Scientist: The target is the bacterial crossover junction endodeoxyribonuclease RuvC.

Target sequence: MIILGIDPGTRIAGYGLIKKKSGQVIHIDNGIIDCQKIETLPGKLEHIFKSVQKLISQFHPTILAIEDIFYAKNVQSTVKLAHTRGIVILAAQMNGLEVHEISPLEVKKAVVGYGRAEKTQVQQMIKLLLKLPQIAEENASDALAVAVCVANSLRPILEKSN

Starting minibinder: QSYEELLASLERFLARARNVVWLSLDQGDTEAQVRAKFAQVVELAKQLFSEEFIPEPDAFMEEFLQRQMREWAEDQRQ

Backbone model:
Amino acid sequence: MIILGIDPGTRIAGYGLIKKKSGQVIHIDNGIIDCQKIETLPGKLEHIFKSVQKLISQFHPTILAIEDIFYAKNVQSTVKLAHTRGIVILAAQMNGLEVHEISPLEVKKAVVGYGRAEKTQVQQMIKLLLKLPQIAEENASDALAVAVCVANSLRPILEKSN
Amino acid sequence: QSYEELLASLERFLARARNVVWLSLDQGDTEAQVRAKFAQVVELAKQLFSEEFIPEPDAFMEEFLQRQMREWAEDQRQ
């Protein structure tokens, strides 16, 4: 089972790919979708959409993991985030992925155990849990964290250990 | 931060710490390699939980690590 995590952003989106195997979570790949040289929102959305389709065609995930929209920021930031989230979810739906939306609190609890953990503590634990040689790029690390959270929530079908 | 919430947080953290140890052992890492990674887990524990809650964090985490290695070894015999 392969899970695609997406950290949606209009400047830089993060992606993470993990495999759930025999109760273990295994790192496949991670990186960014860079929109910084794209001037218009429609152009950024097109780039994100095509990039997600490419990741799906390359890695064949069956699940999209993505954070819920939460009331954490001002209205304008929420609207920009909603645009990028919507295009990512559309790409996943069109390719038959199950969409799993999770809260920032649940990500922190699943990755670190403590819902008030700092982003850096989440990033440090992701490095350890996935045996990364160094802490991944911030957006990629956040995407991996979302994917790990979803992987841990799928336990009813898995083997007992781990 | 109630005591119950801190205890639940510690239990979840330790479950993740177990996953770090077990993945390392399953991939054939030596005890020295496992301990090098676990030192980073111990530093996270100290950042997340006060000494008032875990009064000897190095000793506490060492006992946890030893228990995980024993449990992993027994699991391999089955």
């Amino acid at each position: 089972m392969i899970i695609l995590g997406i950290d949606p952003g209009t400047r830089i989106a993060g992606y993470g790919l993990i495999k759930k195997k025999s109760g273990q979570v295994i790192h496949i790949d991670n990186g960014i979708i860079d929109c910084q040289k794209i001037e218009t929102l429609p152009g950024k959305l097109e780039h994100i959409f095509k990039s997600v389709q490419k990741l799906i065609s390359q890695f064949h995930p069956t699940i999209l993991a993505i954070e819920d929209i939460f009331y954490a920021k001002n209205v304008q930031s929420t609207v920009k985030l909603a645009h990028t989230r919507g295009i990512v979810i559309l790409a996943a739906q069109m390719n038959g992925l199950e969409v799993h939306e999770i809260s920032p609190l649940e990500v922190k609890k699943a990755v670190v155990g403590y819902g008030r953990a700092e982003k850096t503590q989440v990033q440090q634990m992701i490095k350890l849990l996935l045996k990364l040689p160094q802490i991944a790029e911030e957006n990629a690390s956040d995407a991996l964290a979302v994917a790990v959270c979803v992987a841990n929530s799928l336990r009813p079908i898995l083997e007992k250990s781990n | 931060q109630s005591y119950e919430e801190l205890l639940a947080s510690l239990e979840r953290f330790l479950a993740r710490a177990r996953n770090v140890v077990w993945l390392s052992l399953d991939q054939g890492d030596t005890e020295a390699q496992v301990r090098a990674k676990f030192a980073q887990v111990v530093e996270l524990a100290k950042q997340l939980f006060s000494e008032e809650f875990i009064p000897e964090p190095d000793a506490f985490m060492e006992e946890f690590l030893q228990r995980q290695m024993r449990e992993w070894a027994e699991d391999q015999r089955q």

Colleague: All structures and binding changes here are computed predictions, not laboratory measurements.

Scientist: Does aspartate in place of the binder's Ser9 improve the fit?

Colleague: No, predicted binding worsens. Ser9, in the first helix, lies against target Tyr114. Aspartate keeps that contact and adds a salt bridge to target Arg116, while binder Gln1 gains a hydrogen bond to that arginine. These additions don't explain the loss.

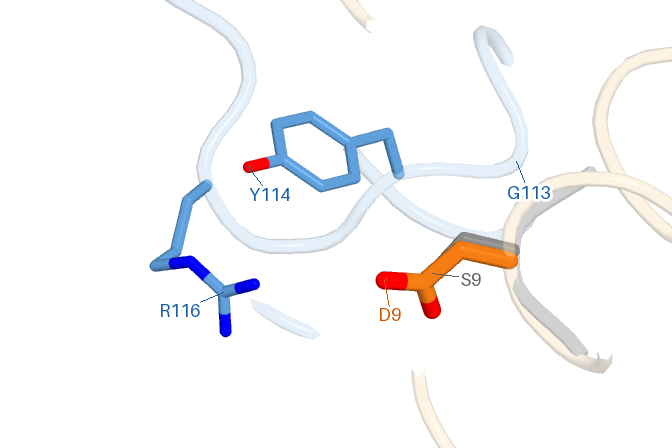
Aspartate in place of Ser9 near Gly113, Tyr114 and Arg116, with the old side chain gray, the new one orange and target residues blue. Only one of the repeated predictions is pictured each time, with dashes for its possible hydrogen bonds; the text follows the consensus of the predictions, so the two can differ.

Scientist: Gain, loss or no change from threonine in place of Leu44?

Colleague: A large predicted loss. Leu44, in the second helix, rests against target Gln121, Gln124 and Met125. The variant cannot be placed reliably on the target, perhaps because short, polar threonine cannot supply leucine's nonpolar surface.

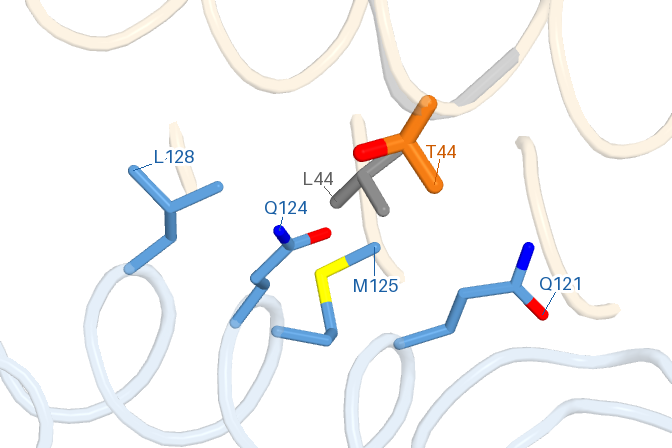
Threonine in place of Leu44, overlaid on the earlier pose, with target Gln121, Gln124, Met125 and Leu128.

Scientist: Can isoleucine in place of Phe13 beat the best design so far?

Colleague: No, it is predicted to fall far short. Phe13 reaches from the first helix to target Val112 and Met125, and with isoleucine no dependable complex emerges. Both are hydrophobic, so the ring's size and shape probably matter.

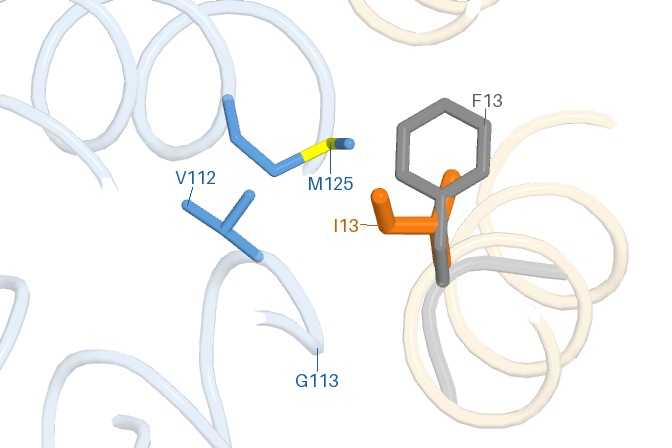
Isoleucine in place of Phe13, overlaid on the earlier pose, with target Val112, Gly113 and Met125.

Scientist: Estimate the effect of glutamate in place of Gln47 with methionine in place of Leu48.

Colleague: They likely impair binding severely. In the second helix, Gln47 hydrogen-bonds to target Gln121, and Leu48 nestles against target Val112, Tyr114 and Gln121. The variant's placement is uncertain, and neither substitution can be blamed alone.

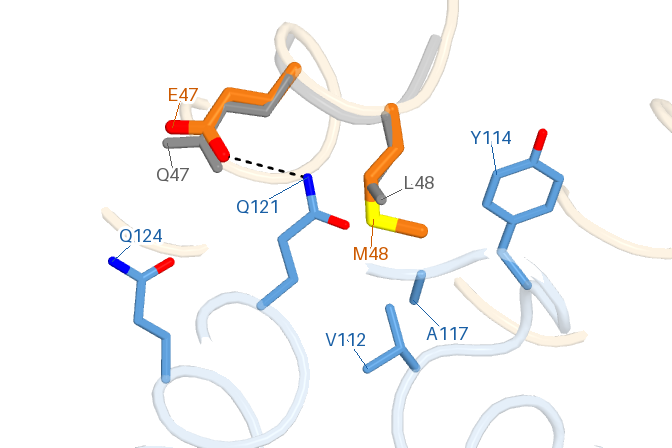
Glutamate and methionine in place of Gln47 and Leu48, with target Val112, Tyr114, Ala117, Gln121 and Gln124.

Scientist: Is alanine in place of Val41 expected to keep, gain or lose binding?

Colleague: It is likely to lose a great deal, with no trustworthy pose. Val41, in the second helix, only grazes target Leu128, which hardly explains the drop. It may help support the binder's own helices.

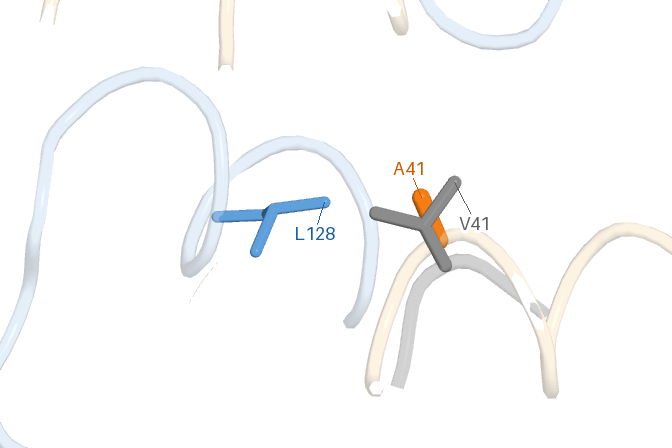
Alanine in place of Val41, with target Leu128.

Scientist: Do isoleucines in place of both Phe13 and Leu48 improve the fit?

Colleague: No, predicted binding worsens sharply. Both original residues meet target Val112, and the variant has no reliable placement. The Phe13 substitution already does this alone, so the round says little about position 48.

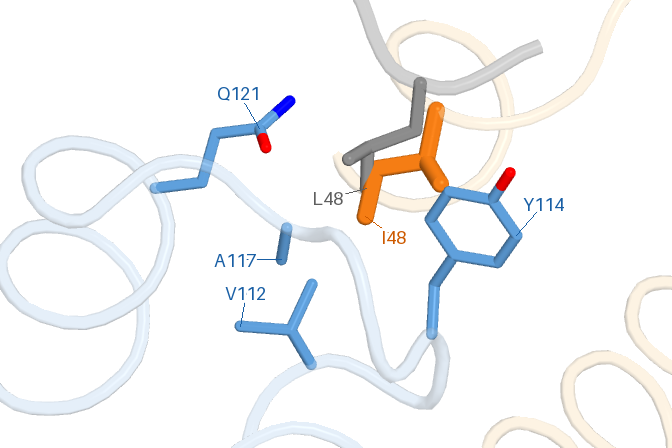
Isoleucine in place of Leu48, with target Val112, Tyr114, Ala117 and Gln121.

Scientist: Gain, loss or no change from glutamate in place of Gln40?

Colleague: A predicted gain. At this second-helix position, a hydrogen bond to target Lys127 becomes a salt bridge, and contact with target Leu128 remains. Adding an opposite charge without changing size plausibly helps, although binder Leu23 loses touch with target Lys131. Glu40 is carried forward.

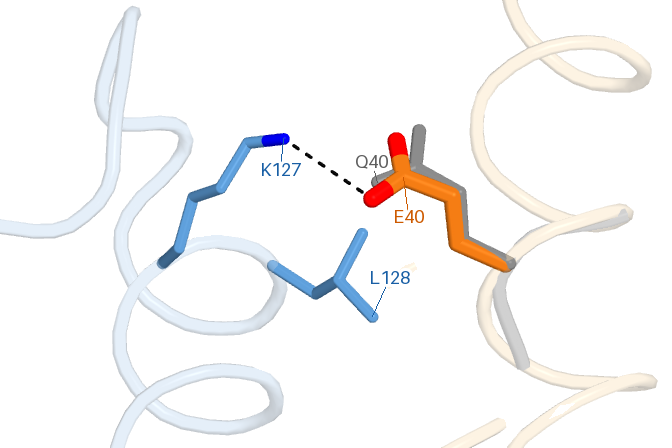
Glutamate in place of Gln40, with target Lys127 and Leu128.

Scientist: Can tyrosine in place of Gln27 beat this new best design?

Colleague: No, it falls far short in the prediction, with no dependable pose. Gln27, late in the first helix, lies against target Lys131 and hydrogen-bonds to it. A bulky ring may be unable to reproduce that geometry.

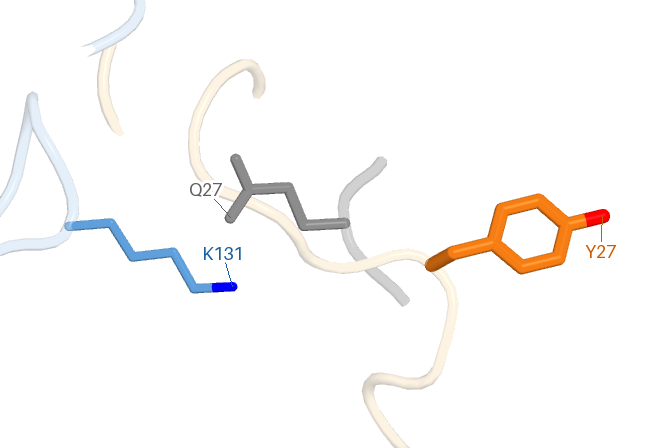
Tyrosine in place of Gln27, overlaid on the earlier pose, with target Lys131.

Scientist: Estimate the effect of tyrosine in place of Val20 with phenylalanine in place of Val41.

Colleague: They likely impair binding severely. In the first helix, Val20 meets target Leu128 and Leu129, whereas tyrosine meets Leu128 and Lys131. Phe41 extends to target Met125, Leu128 and Leu129. Binder Leu23 and Ser24 gain contacts with target Gln24 and Lys131 respectively, but binder Lys37 loses Lys131 and Leu44 loses Met125. Together the rings may crowd their neighbors out of position.

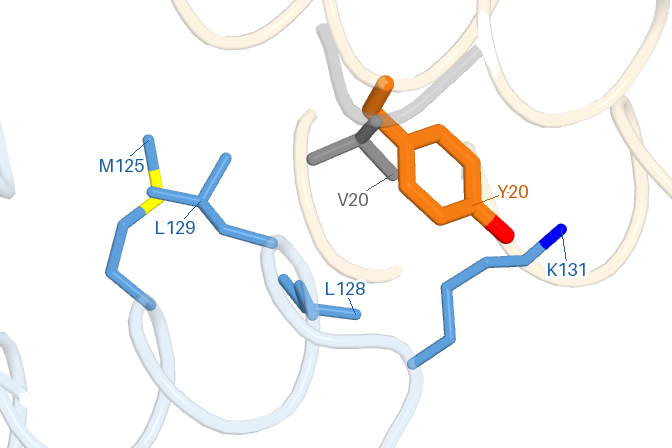
Tyrosine in place of Val20, with target Met125, Leu128, Leu129 and Lys131.

Scientist: Is valine in place of Ser9 expected to keep, gain or lose binding?

Colleague: It is likely to lose binding. Valine touches target Tyr114 just as serine does, so the contacts offer no explanation. Since aspartate also loses, the site may prefer a very small side chain.

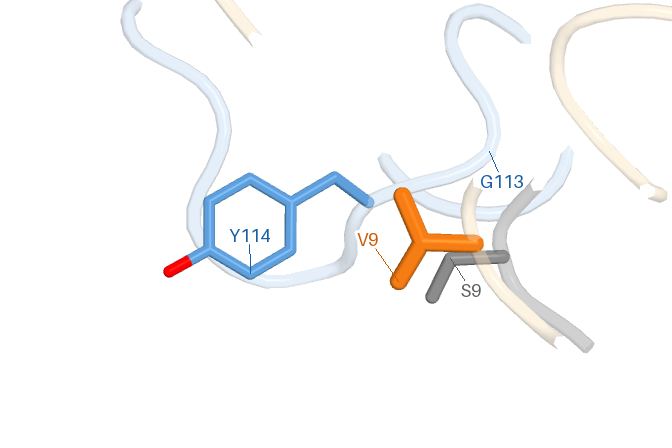
Valine in place of Ser9, with target Gly113 and Tyr114.

Scientist: Does aspartate in place of Ser9 improve the fit now that Glu40 is present?

Colleague: No, predicted binding worsens again. The contact with target Tyr114 persists, this time without the salt bridge to Arg116. Serine stays.

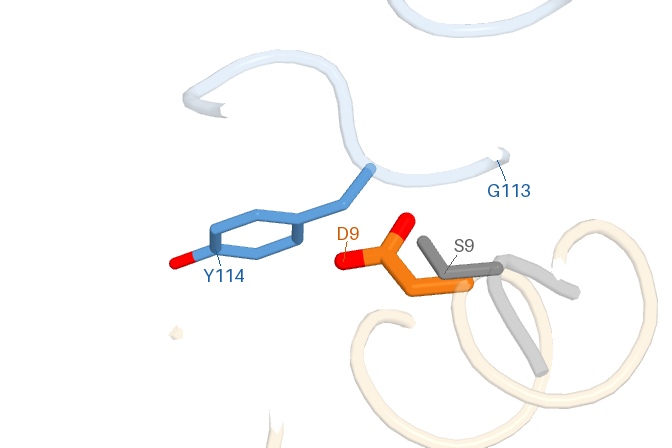
Aspartate in place of Ser9, with target Gly113 and Tyr114.

Scientist: Gain, loss or no change from lysine in place of Leu44?

Colleague: A large predicted loss, and the variant's placement is uncertain. Lysine has length that threonine lacks, but brings a charge to where leucine covers target Met125, Gln121 and Gln124. Both results suggest a need for nonpolar bulk.

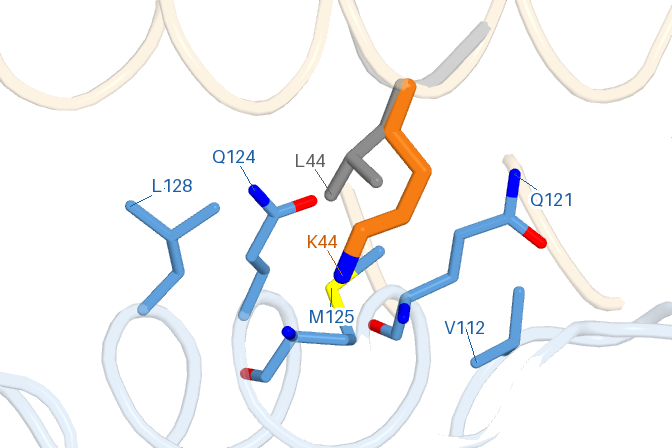
Lysine in place of Leu44, overlaid on the earlier pose, with target Val112, Gln121, Gln124, Met125 and Leu128.

Scientist: Can lysine in place of Glu51 beat the best design so far?

Colleague: Yes, it is predicted to. Neither residue at this binder loop position touches the target consistently, so contacts don't explain the gain. The charge reversal might act within the binder. Lys51 is kept.

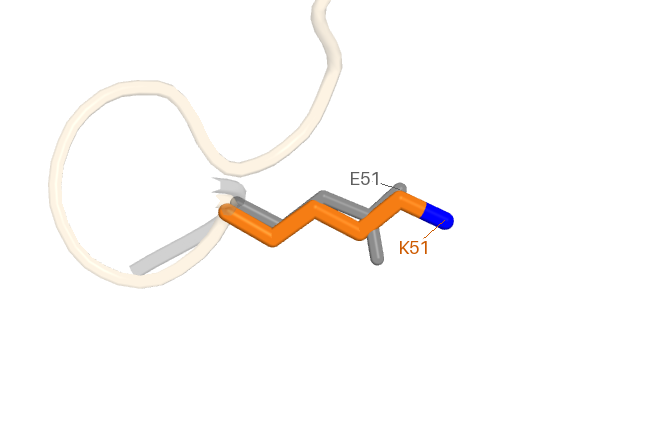
Lysine in place of Glu51, with no target residue close enough to draw.

Scientist: Estimate the effect of glutamine in place of Leu7 with leucine in place of Lys37.

Colleague: They likely improve binding. Position 7, in the first helix, makes no lasting target contact either way. In the second helix, leucine keeps Lys37's contact with target Lys131 without its positive charge, while binder Gln27 stops resting against that lysine. Relieved repulsion is plausible, but the substitutions aren't tested separately. Both are carried forward.

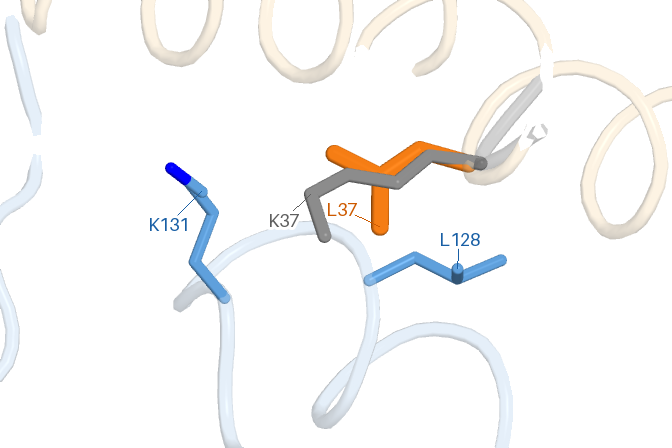
Leucine in place of Lys37, with target Leu128 and Lys131.

Scientist: With tryptophan in place of Glu40 and tyrosine in place of Val41, is binding expected to hold, rise or fall?

Colleague: It is likely to fall steeply, leaving no reliable pose. Glu40 pairs with target Lys127, and both original residues touch target Leu128, Val41 only lightly. Adjacent large rings may not fit there, though either could be responsible.

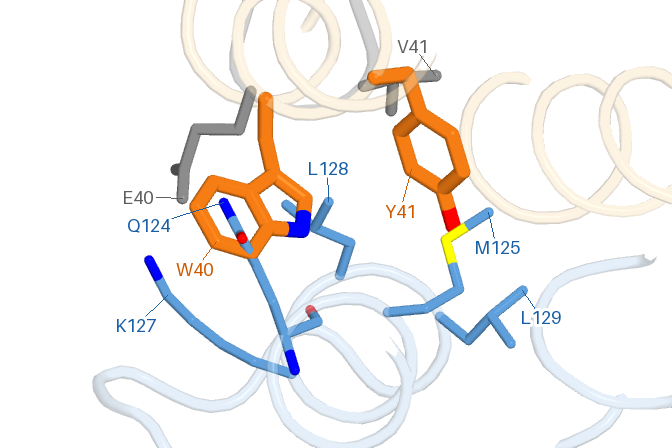
Tryptophan and tyrosine in place of Glu40 and Val41, overlaid on the earlier pose, with target Gln124, Met125, Lys127, Leu128 and Leu129.

Scientist: Does tryptophan in place of Leu37 improve the fit?

Colleague: No, predicted binding is about the same. Tryptophan retains contact with target Lys131 and also reaches Leu128. There seems to be room for bulk but no reward for it, and leucine stays.

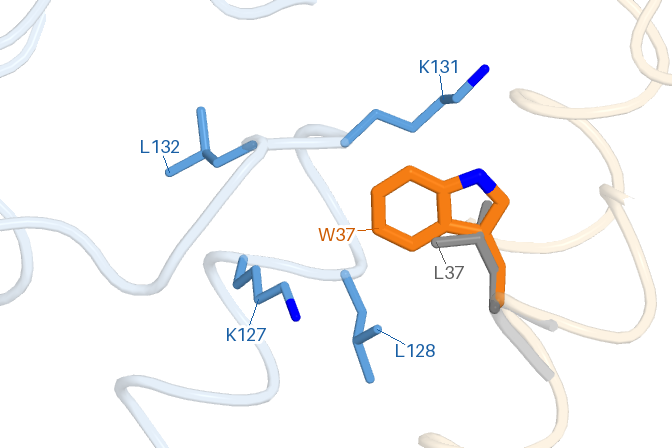
Tryptophan in place of Leu37, with target Lys127, Leu128, Lys131 and Leu132.

Scientist: Gain, loss or no change from tyrosine in place of Arg12 with lysine in place of Gln47?

Colleague: A large predicted loss. Arg12, in the first helix, touches target Lys109 despite their like charges and hydrogen-bonds to the backbone of target Gly113. Tyrosine merely rests against Gly113. Lys47 loses the hydrogen bond to target Gln121, only brushing it and Gln124. Elsewhere, binder Ser9 bonds to the Gly113 backbone, Arg16 meets target Met125, and Leu37 shifts from target Lys131 to Leu128. The lost hydrogen bonds may outweigh any relief of repulsion, but the pair's effects can't be separated.

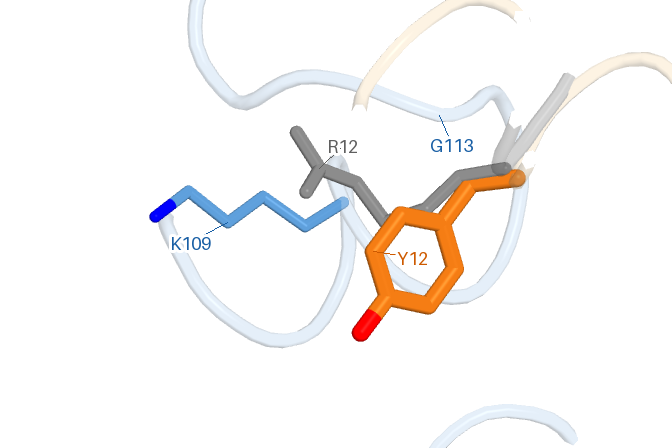
Tyrosine in place of Arg12, with target Lys109 and Gly113.

Scientist: Can histidine in place of Glu40 beat the best design so far?

Colleague: No, the prediction is roughly a tie. Histidine keeps contact with target Leu128 but loses the salt bridge to Lys127, and binder Leu37 again shifts from Lys131 to Leu128. The bridge thus appears dispensable in this design, perhaps offset by packing. Glu40 stays.

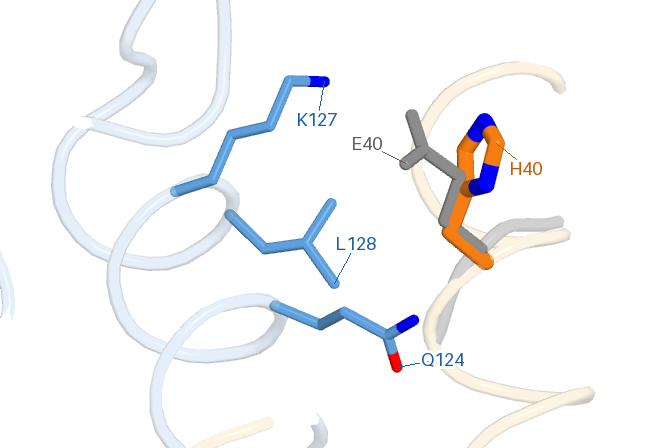
Histidine in place of Glu40, with target Gln124, Lys127 and Leu128.

Scientist: Estimate the effect of leucine in place of Arg16.

Colleague: It likely maintains binding. Arg16, in the first helix, hydrogen-bonds to the backbone of target Ala110 and touches target Val111 and Leu129. Leucine gives up the bond but lies against Ala110, Val111, Val112, Met125 and Leu129, while binder Leu37 makes the same shift to Leu128. Broader hydrophobic contact seems to compensate. Arg16 stays.

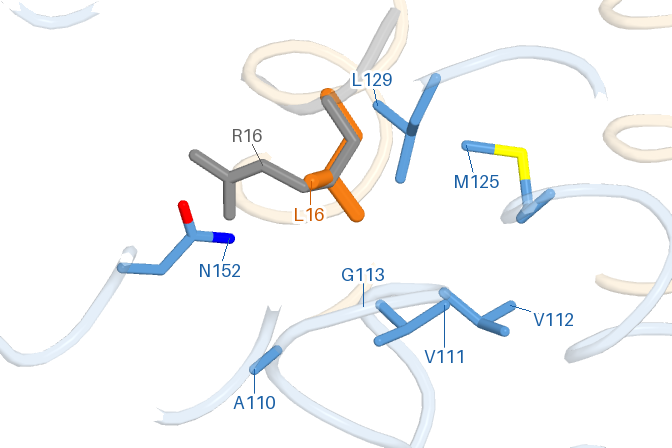
Leucine in place of Arg16, with target Ala110, Val111, Val112, Gly113, Met125, Leu129 and Asn152.

Scientist: Which design is best overall?

Colleague: The one with Gln7, Leu37, Glu40 and Lys51. It is predicted to bind far better than the start, with a confidently modelled interface.

Final sequence: QSYEELQASLERFLARARNVVWLSLDQGDTEAQVRALFAEVVELAKQLFSKEFIPEPDAFMEEFLQRQMREWAEDQRQ

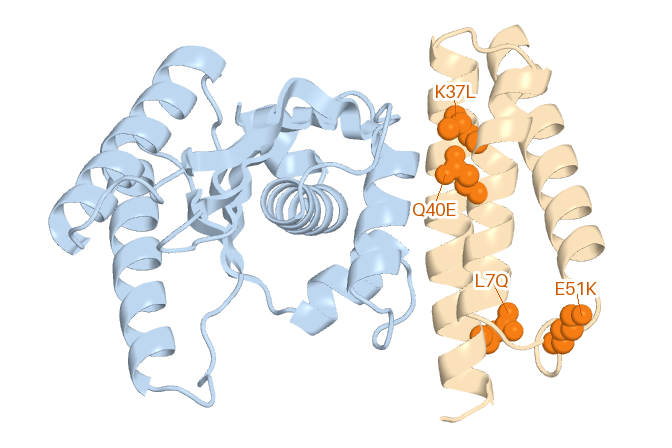
The final complex, with the target pale blue, the binder pale orange and side chains that differ from the start as orange spheres.

Scientist: What does this target want from a binder?

Colleague: The predictions favor closely fitted hydrophobic side chains over target Val112, Met125, Leu128 and Leu129. In the binder, that means an aromatic ring at position 13, leucine at 44 and valine at 41, with Val20 and Leu48 worth retaining, though neither is tested alone. Around them, they favor small Ser9 beside target Tyr114 and Gln27 bonded to target Lys131. The hydrogen bonds from Arg12 and Gln47 also look worth keeping, on evidence from paired substitutions only.

Other binder positions allow choice: arginine or leucine at 16, leucine or tryptophan at 37, and glutamate or histidine at 40. Lysine is favored at 51 for reasons that remain unclear. The predictions argue against smaller side chains at 13 and 41, polar ones at 44, tyrosine at 27, and paired aromatic substitutions around target Leu128. Extra contacts alone are a poor guide to predicted binding.